Student: Which surface of the target, an mRNA interferase, does this nanobody cover?

The target sequence is: MGRPGLIWRGEVYYVDLGRPIGHEPAFRRLAVVVSVDILNNGPGGLVIVVPITTASYGLRSHVELEPDGSGLDHTSYARCDQLRVVSVERLSSRQGMIRPDQMRAIDQALRFVLDL

The starting nanobody is: EVQLVESGGRLVRTGGSLRLSCAASGSISGVLLYGWFRQAPGKEREVVALIFRKPNRTWHADFVKGRFTISRDNAKNTVYLQMNSLKPEDTAVYYCAAADLFENAIYWGQGTQVTVSS

Predicted complex (target, then binder):
Amino acid sequence: MGRPGLIWRGEVYYVDLGRPIGHEPAFRRLAVVVSVDILNNGPGGLVIVVPITTASYGLRSHVELEPDGSGLDHTSYARCDQLRVVSVERLSSRQGMIRPDQMRAIDQALRFVLDL
Amino acid sequence: EVQLVESGGRLVRTGGSLRLSCAASGSISGVLLYGWFRQAPGKEREVVALIFRKPNRTWHADFVKGRFTISRDNAKNTVYLQMNSLKPEDTAVYYCAAADLFENAIYWGQGTQVTVSS
């Protein structure tokens, strides 16, 4: 658990990916923060996130996440190929933290996606 | 351990163009993300554009979209910011940044001054 008001790598948030027009529902997705903590809490007001889905596609770029401690209700998948830069203002309630081993798996998937 | 050296900042007229360069050296094998930030007098530093190691993954702030383009020359380990249709509000010190996401570290250059005259 990070300090109050701070954003830490590995935390899971709901992220507002779109604003409703009229009566359209807001587009909101769970996502895990993958950017470094100095960026997360520094100038610029941006984070890099990986969206989370319950759908399994069996892709090497997708990392299985278990519900314990993360705020997830179901086995879920971090879609590392869909990493995205968002404003910190789009982050809503903190849901939890993924385990260190899961974060390491995400690191490997990101290296794959970014051709490292 | 990462050194970043910006260059190319100068005085330009409104509507003009300018290209900034950022040469990266040192322990850069772990750097996954480069970026340009800017800080105008009396303002907070703000992100302008980001580029990931994979070339088709870039991000630009809304206030520069369509005017600025970030790019990278892998062979020279150099990141560029092409600035077109410059406005007086673009006047700022521009900083290059590099992030090693896995070591939880970010590195900054010394900055280069861009001044856009009316």

Tutor: It covers a largely hydrophobic patch: target strand residues L46, I48 and V85, the stretch from S35 to I38, and the terminal helix and tail from D107 to L116. Numbering is sequential along each chain, not by an antibody scheme. All structures and outcomes here are computed, not measured. Each mutant is built on and compared with the reference, the best design so far.

Student: What about binder mutations L to F at position 32 and R to M at position 57?

Tutor: In CDR1, L32 touches target L114 and L116; in CDR2, R57 meets target L83 and hydrogen-bonds to the D81 backbone. The mutant ranks worse. No reliable pose emerges, and neither mutation can be singled out.

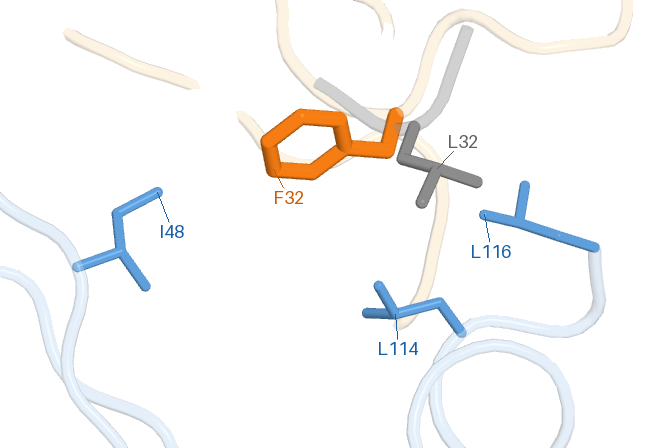
L to F at position 32, old side chain gray and new orange, with target I48, L114 and L116 in blue. Here and below, any dashes link polar atoms that lie close in one sampled model; the text goes by what most predictions agree on, which may be fewer bonds.

Student: And L to Y at position 101 with F to W at position 102?

Tutor: In CDR3, L101 contacts target S35 and V36, and F102 contacts target D107 and R111. Computed binding goes down. The pose is uncertain, though the larger rings may crowd this surface.

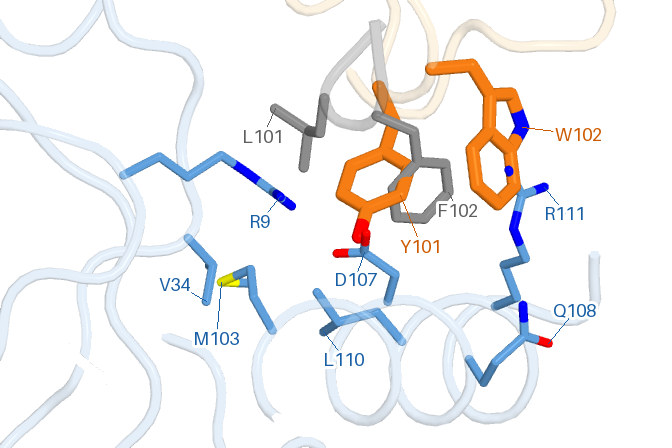
L to Y at position 101 and F to W at position 102, overlaid on the reference pose near target R9, D107 and R111.

Student: What does R to L at position 57 do?

Tutor: It removes the arginine that reaches target D81 and L83, and the ranking is about unchanged. Leucine finds no steady partner, and binder F52 loses target L114. Those arginine contacts seem dispensable, but the reference stays.

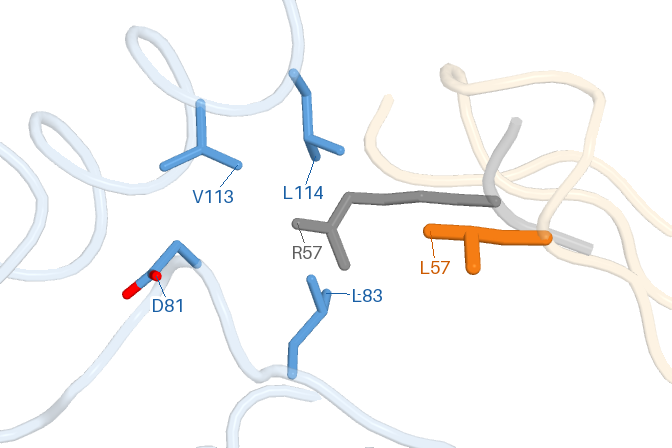
R to L at position 57, with target D81, L83 and L114.

Student: How about K to N at position 54?

Tutor: This CDR2 lysine lies against target L114. The mutant underperforms in silico, without a dependable pose. Asparagine may be too short to reach the target's tail.

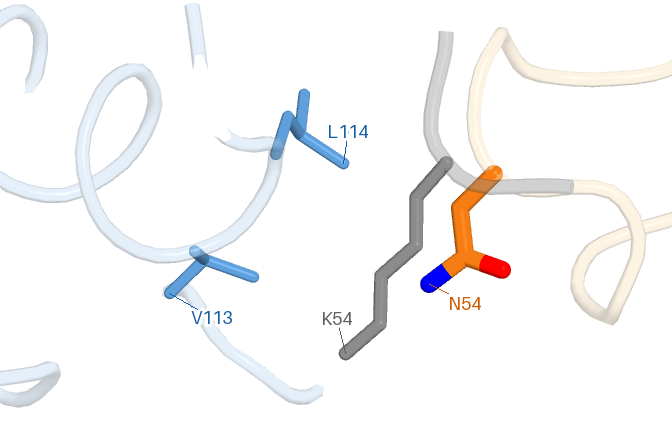
K to N at position 54, with target V113 and L114.

Student: And L to A at position 32?

Tutor: That trims the leucine resting on target L114 and L116. Computed binding goes up, and this becomes the reference. Alanine only grazes those leucines, while binder F102 gains target L116 and binder R57 loses target L83. A small residue may leave CDR3 room to settle against the tail.

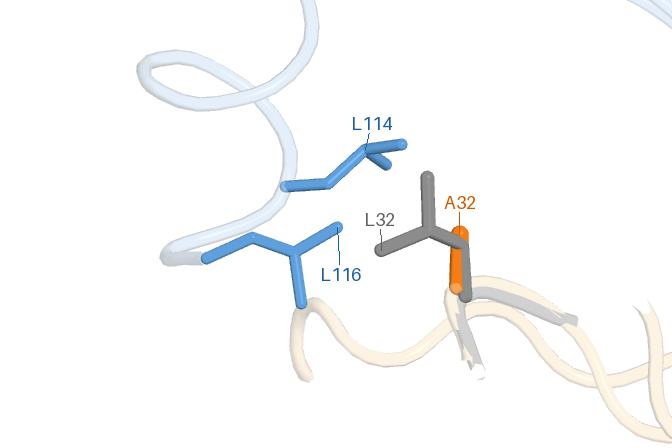
L to A at position 32, with target L114 and L116.

Student: What about G to D at position 30?

Tutor: This CDR1 glycine has no steady target contact. The mutant ranks far worse and cannot be placed reliably. Contacts don't explain it; perhaps the loop needs glycine's flexibility or tolerates charge poorly.

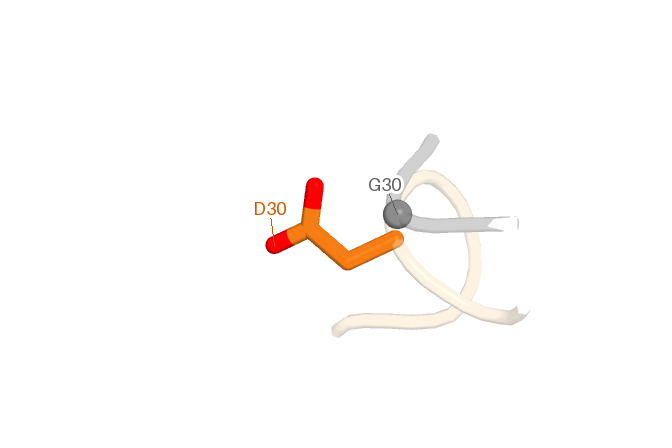
G to D at position 30, with no target residue near enough to draw.

Student: And I to T at position 28 with A to F at position 32?

Tutor: In CDR1, I28 has no regular partner, and A32 brushes target L114 and L116. Computed binding drops sharply, leaving no clear pose. Renewed bulk at 32 is a plausible cause, but threonine could contribute.

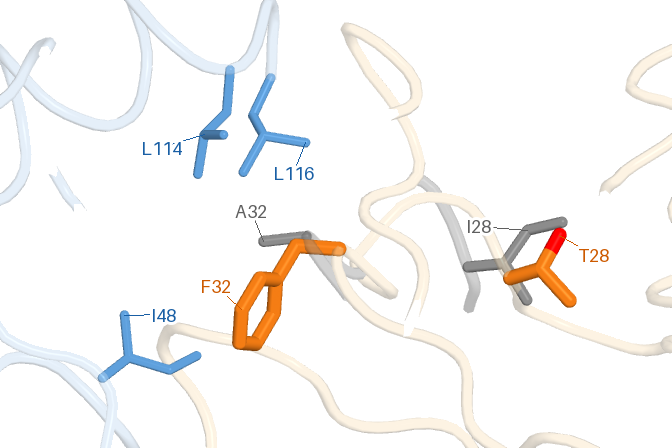
I to T at position 28 and A to F at position 32, with target I48, L114 and L116.

Student: What happens with A to M at position 99?

Tutor: This CDR3 alanine just reaches target V36. Computed binding holds about level, so the reference stays. Methionine rests against V36 and binder L33 gains target I48, showing that added contact need not improve the ranking.

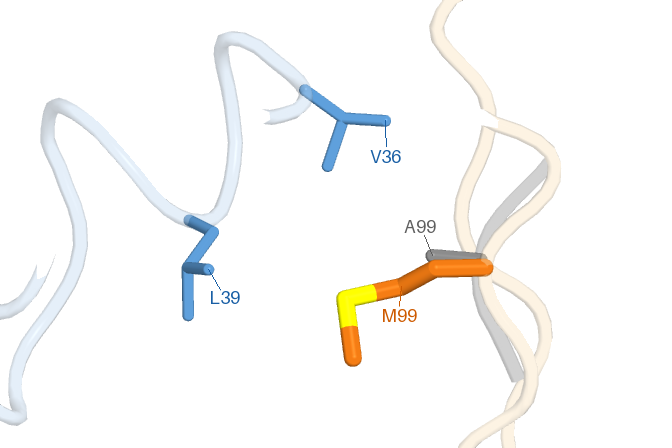
A to M at position 99, with target V36 and L39.

Student: And N to F at position 104?

Tutor: In CDR3, N104 touches target V36 and hydrogen-bonds to both backbone and side chain of target D37. The mutation is predicted to impair binding severely. No trustworthy pose remains, probably in part because phenylalanine's ring cannot make those bonds.

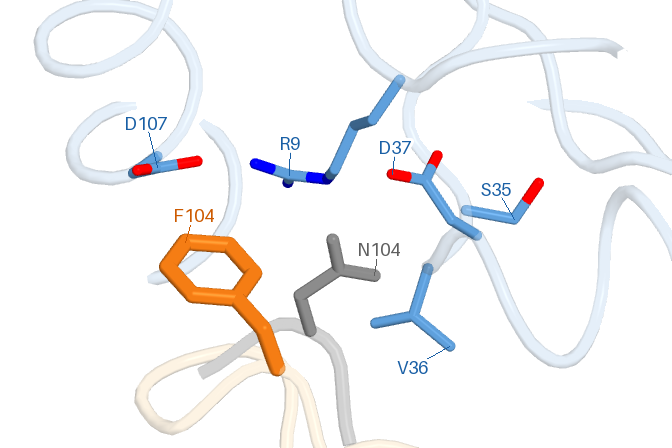
N to F at position 104, with target R9, V36 and D37.

Student: What about A to I at position 99 with F to L at position 102?

Tutor: A99 skims target V36, while F102 lies on target D107, L110, R111 and L116. This mutant ranks better and becomes the reference. Isoleucine sits against V36, and leucine keeps the ring's partners. Binder L33 gains target I48, while binder R53 loses its packing on target L116. The aliphatic pair may fit more snugly, though neither mutation earns the credit alone.

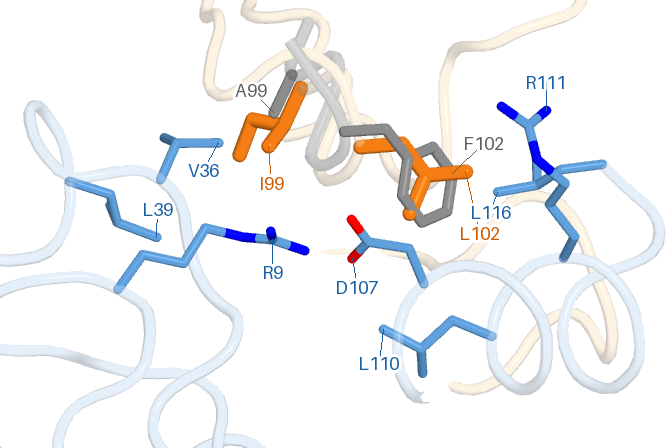
A to I at position 99 and F to L at position 102, with target V36, D107, L110, R111 and L116.

Student: And G to D at position 30 with A to P at position 105?

Tutor: G30 now grazes target L116, and A105 in CDR3 grazes target V36. The pair underperforms badly in silico, with no settled pose. The aspartate is already damaging alone, so proline's share is unknown.

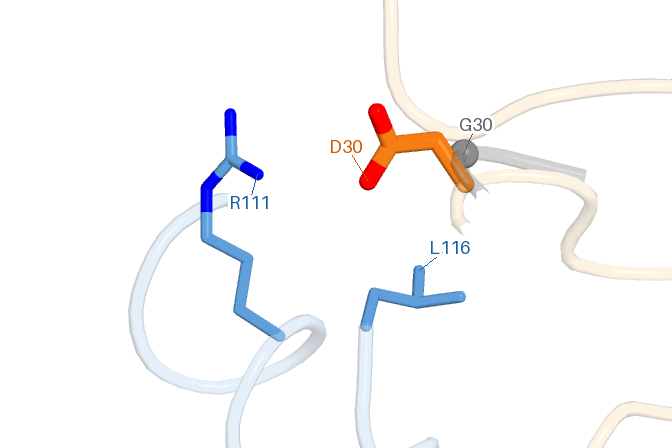
G to D at position 30, overlaid on the reference pose near target R111 and L116.

Student: How does W to L at position 59 fare?

Tutor: This CDR2 tryptophan spans target L46 and V85. Computed binding goes down steeply. Leucine keeps V85 but loses L46, suggesting that a broad ring is needed to cover both strand residues.

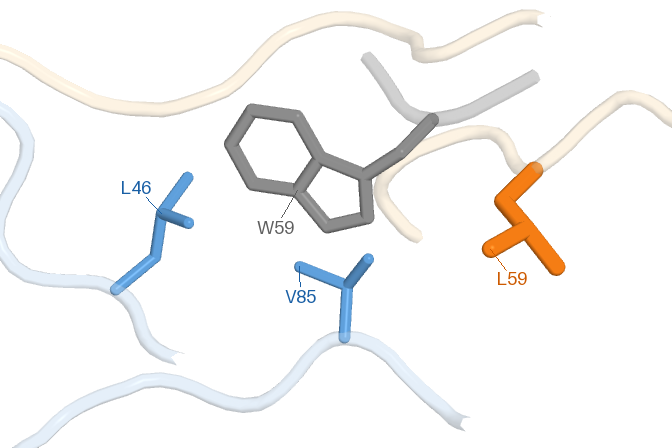
W to L at position 59, with target L46 and V85.

Student: And L to V at position 101?

Tutor: L101 contacts target S35, and its backbone hydrogen-bonds to target R9. The mutant ranks far worse. Valine only brushes target R9, V34 and V36. Binder N104 loses a hydrogen bond to target D37 and binder F37 loses target L39, although binder F52 and W108 gain target L114 and P43, respectively. Branching nearer the backbone may shift CDR3.

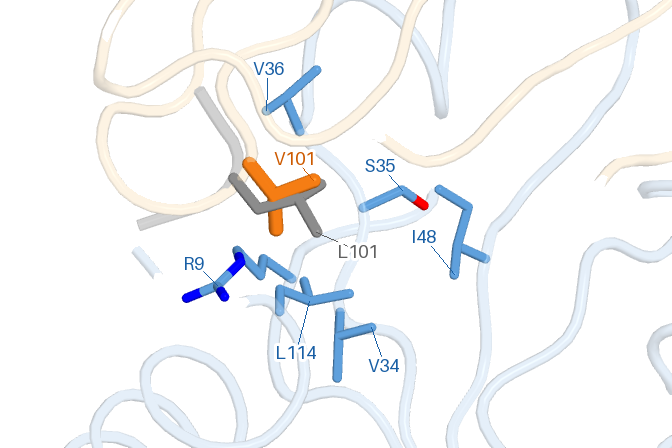
L to V at position 101, with target R9, V34, S35 and V36.

Student: What about L to F at position 102 with A to P at position 105?

Tutor: L102 nestles among target D107, L110, R111 and L116; A105 lightly meets target V36. Together the mutations are predicted to impair binding greatly, and the pose is unresolved. Proline may distort the loop, but the restored ring could also matter.

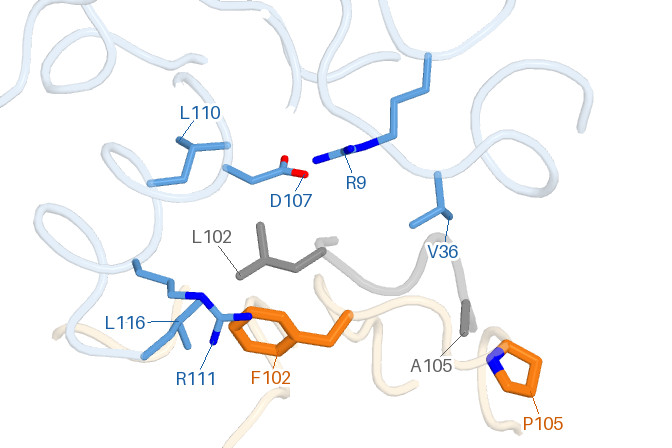
L to F at position 102 and A to P at position 105, overlaid on the reference pose near target V36, L110 and R111.

Student: And A to W at position 32 with N to H at position 104?

Tutor: A32 skims target L114 and L116, while N104 touches target R9 and V36 and bonds to D37. Computed binding falls a long way, with no reliable pose. Crowding at 32 or disrupted hydrogen bonding at 104 could be responsible.

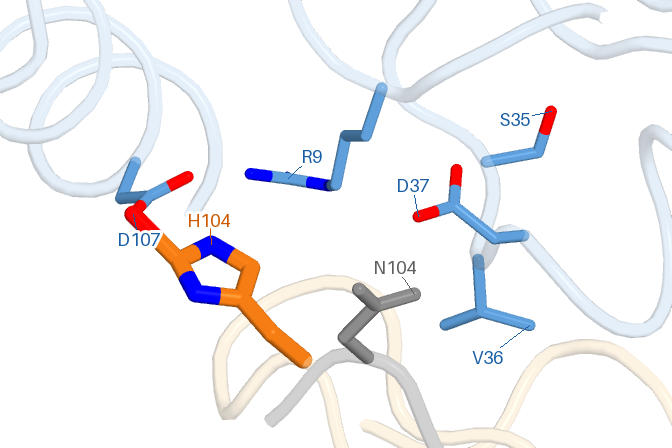
N to H at position 104, with target R9, V36 and D37.

Student: What about I to G at position 99?

Tutor: I99 rests on target V36. The mutant underperforms heavily in silico and has no clear pose. Glycine removes the side chain and may loosen the base of CDR3.

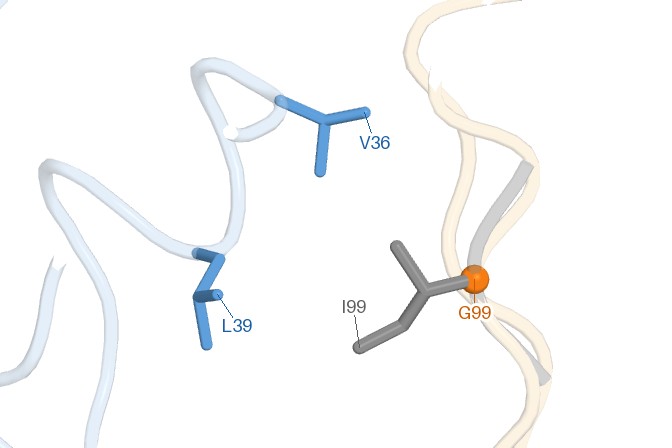
I to G at position 99, with target V36 and L39.

Student: What does N to H at position 104 do alone?

Tutor: It replaces the asparagine that touches target R9 and V36 and bonds to D37. The mutant ranks far worse. Histidine keeps R9 and V36 but loses the D37 bonds. Binder I99 also loses target V36, and binder L101 its bond to target R9, while binder I106 gains V36. Polarity alone seems insufficient without asparagine's geometry.

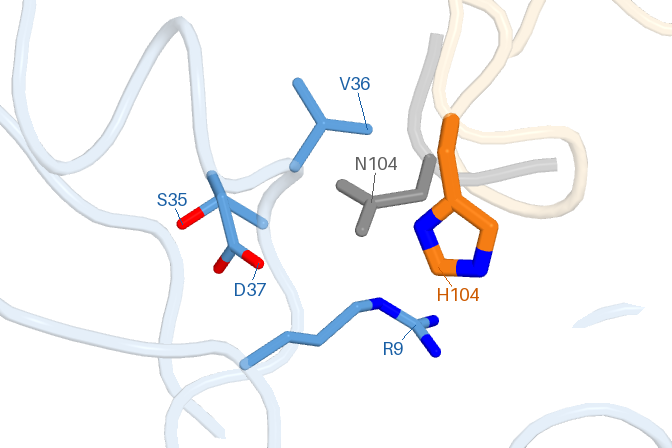
N to H at position 104, with target R9, S35, V36 and D37.

Student: And L to E at position 101 with I to V at position 106?

Tutor: L101 meets target R9 and S35, and I106 in CDR3 touches target I38. Computed binding goes down sharply, with the pose uncertain. Burying a charge or shortening a hydrophobic contact might be costly.

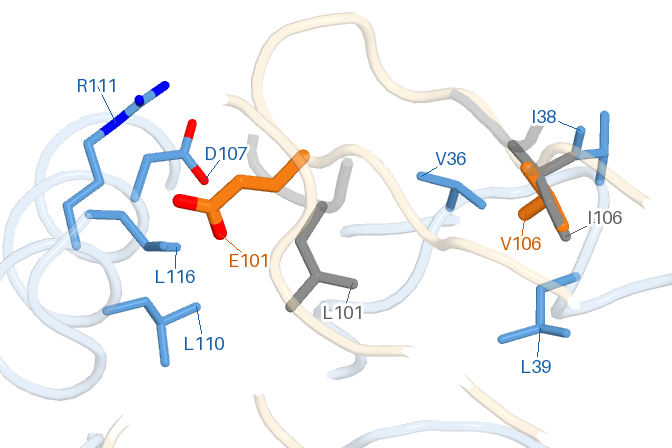
L to E at position 101 and I to V at position 106, with target V36, I38 and L110.

Student: What about P to I at position 55?

Tutor: This CDR2 proline scarcely reaches target L114. The mutant outperforms the reference in silico and replaces it. Isoleucine and binder F52 now lie against L114, though F52 loses target I48 and V85. Binder K54 takes over from R53 in bonding to the target's D115 backbone. A larger hydrophobic residue with a freer backbone may seat CDR2 better against the tail.

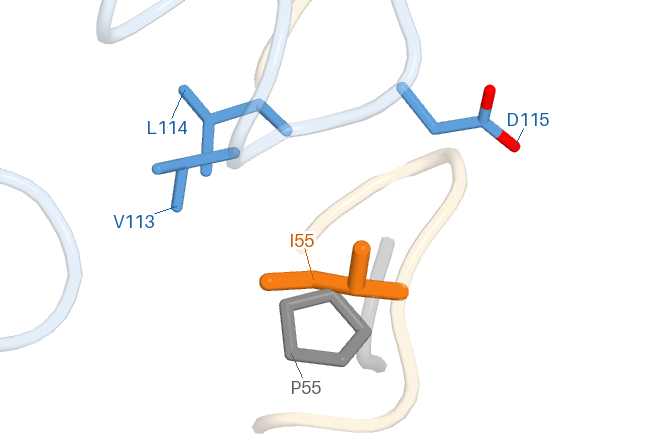
P to I at position 55, with target V113, L114 and D115.

Student: Which design is best overall?

Tutor: This one, carrying A32, I55, I99 and L102, ranks far better than the start and has a confidently predicted interface.

Its sequence is: EVQLVESGGRLVRTGGSLRLSCAASGSISGVALYGWFRQAPGKEREVVALIFRKINRTWHADFVKGRFTISRDNAKNTVYLQMNSLKPEDTAVYYCAAIDLLENAIYWGQGTQVTVSS

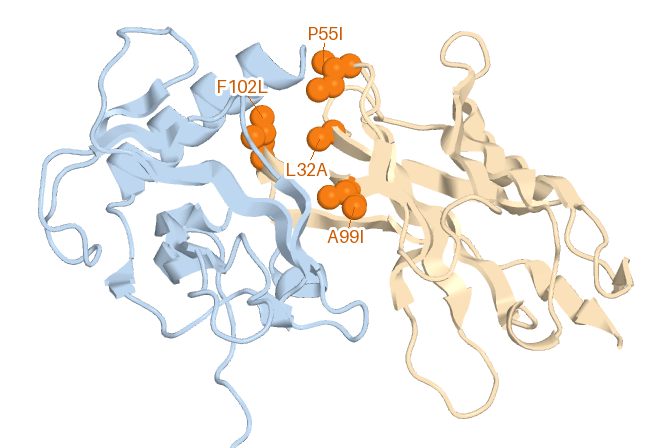
The final complex, target pale blue and binder pale orange, with side chains that differ from the start as orange spheres.

Student: What does this target want from a binder?

Tutor: The predictions favor hydrophobic coverage with precise polar anchors. In CDR2, that means broad W59 over target L46 and V85, I55 against target L114, and K54 forming a salt bridge with target D115. In CDR3, they favor I99 on target V36, L101 beside target R9 and S35, L102 against the terminal helix, and N104 bonded to target D37. They also favor keeping binder position 32 small and avoiding aspartate at 30, glycine at 99, valine at 101 and rings at 104. Proline at 105 is suspect, though it never appears alone.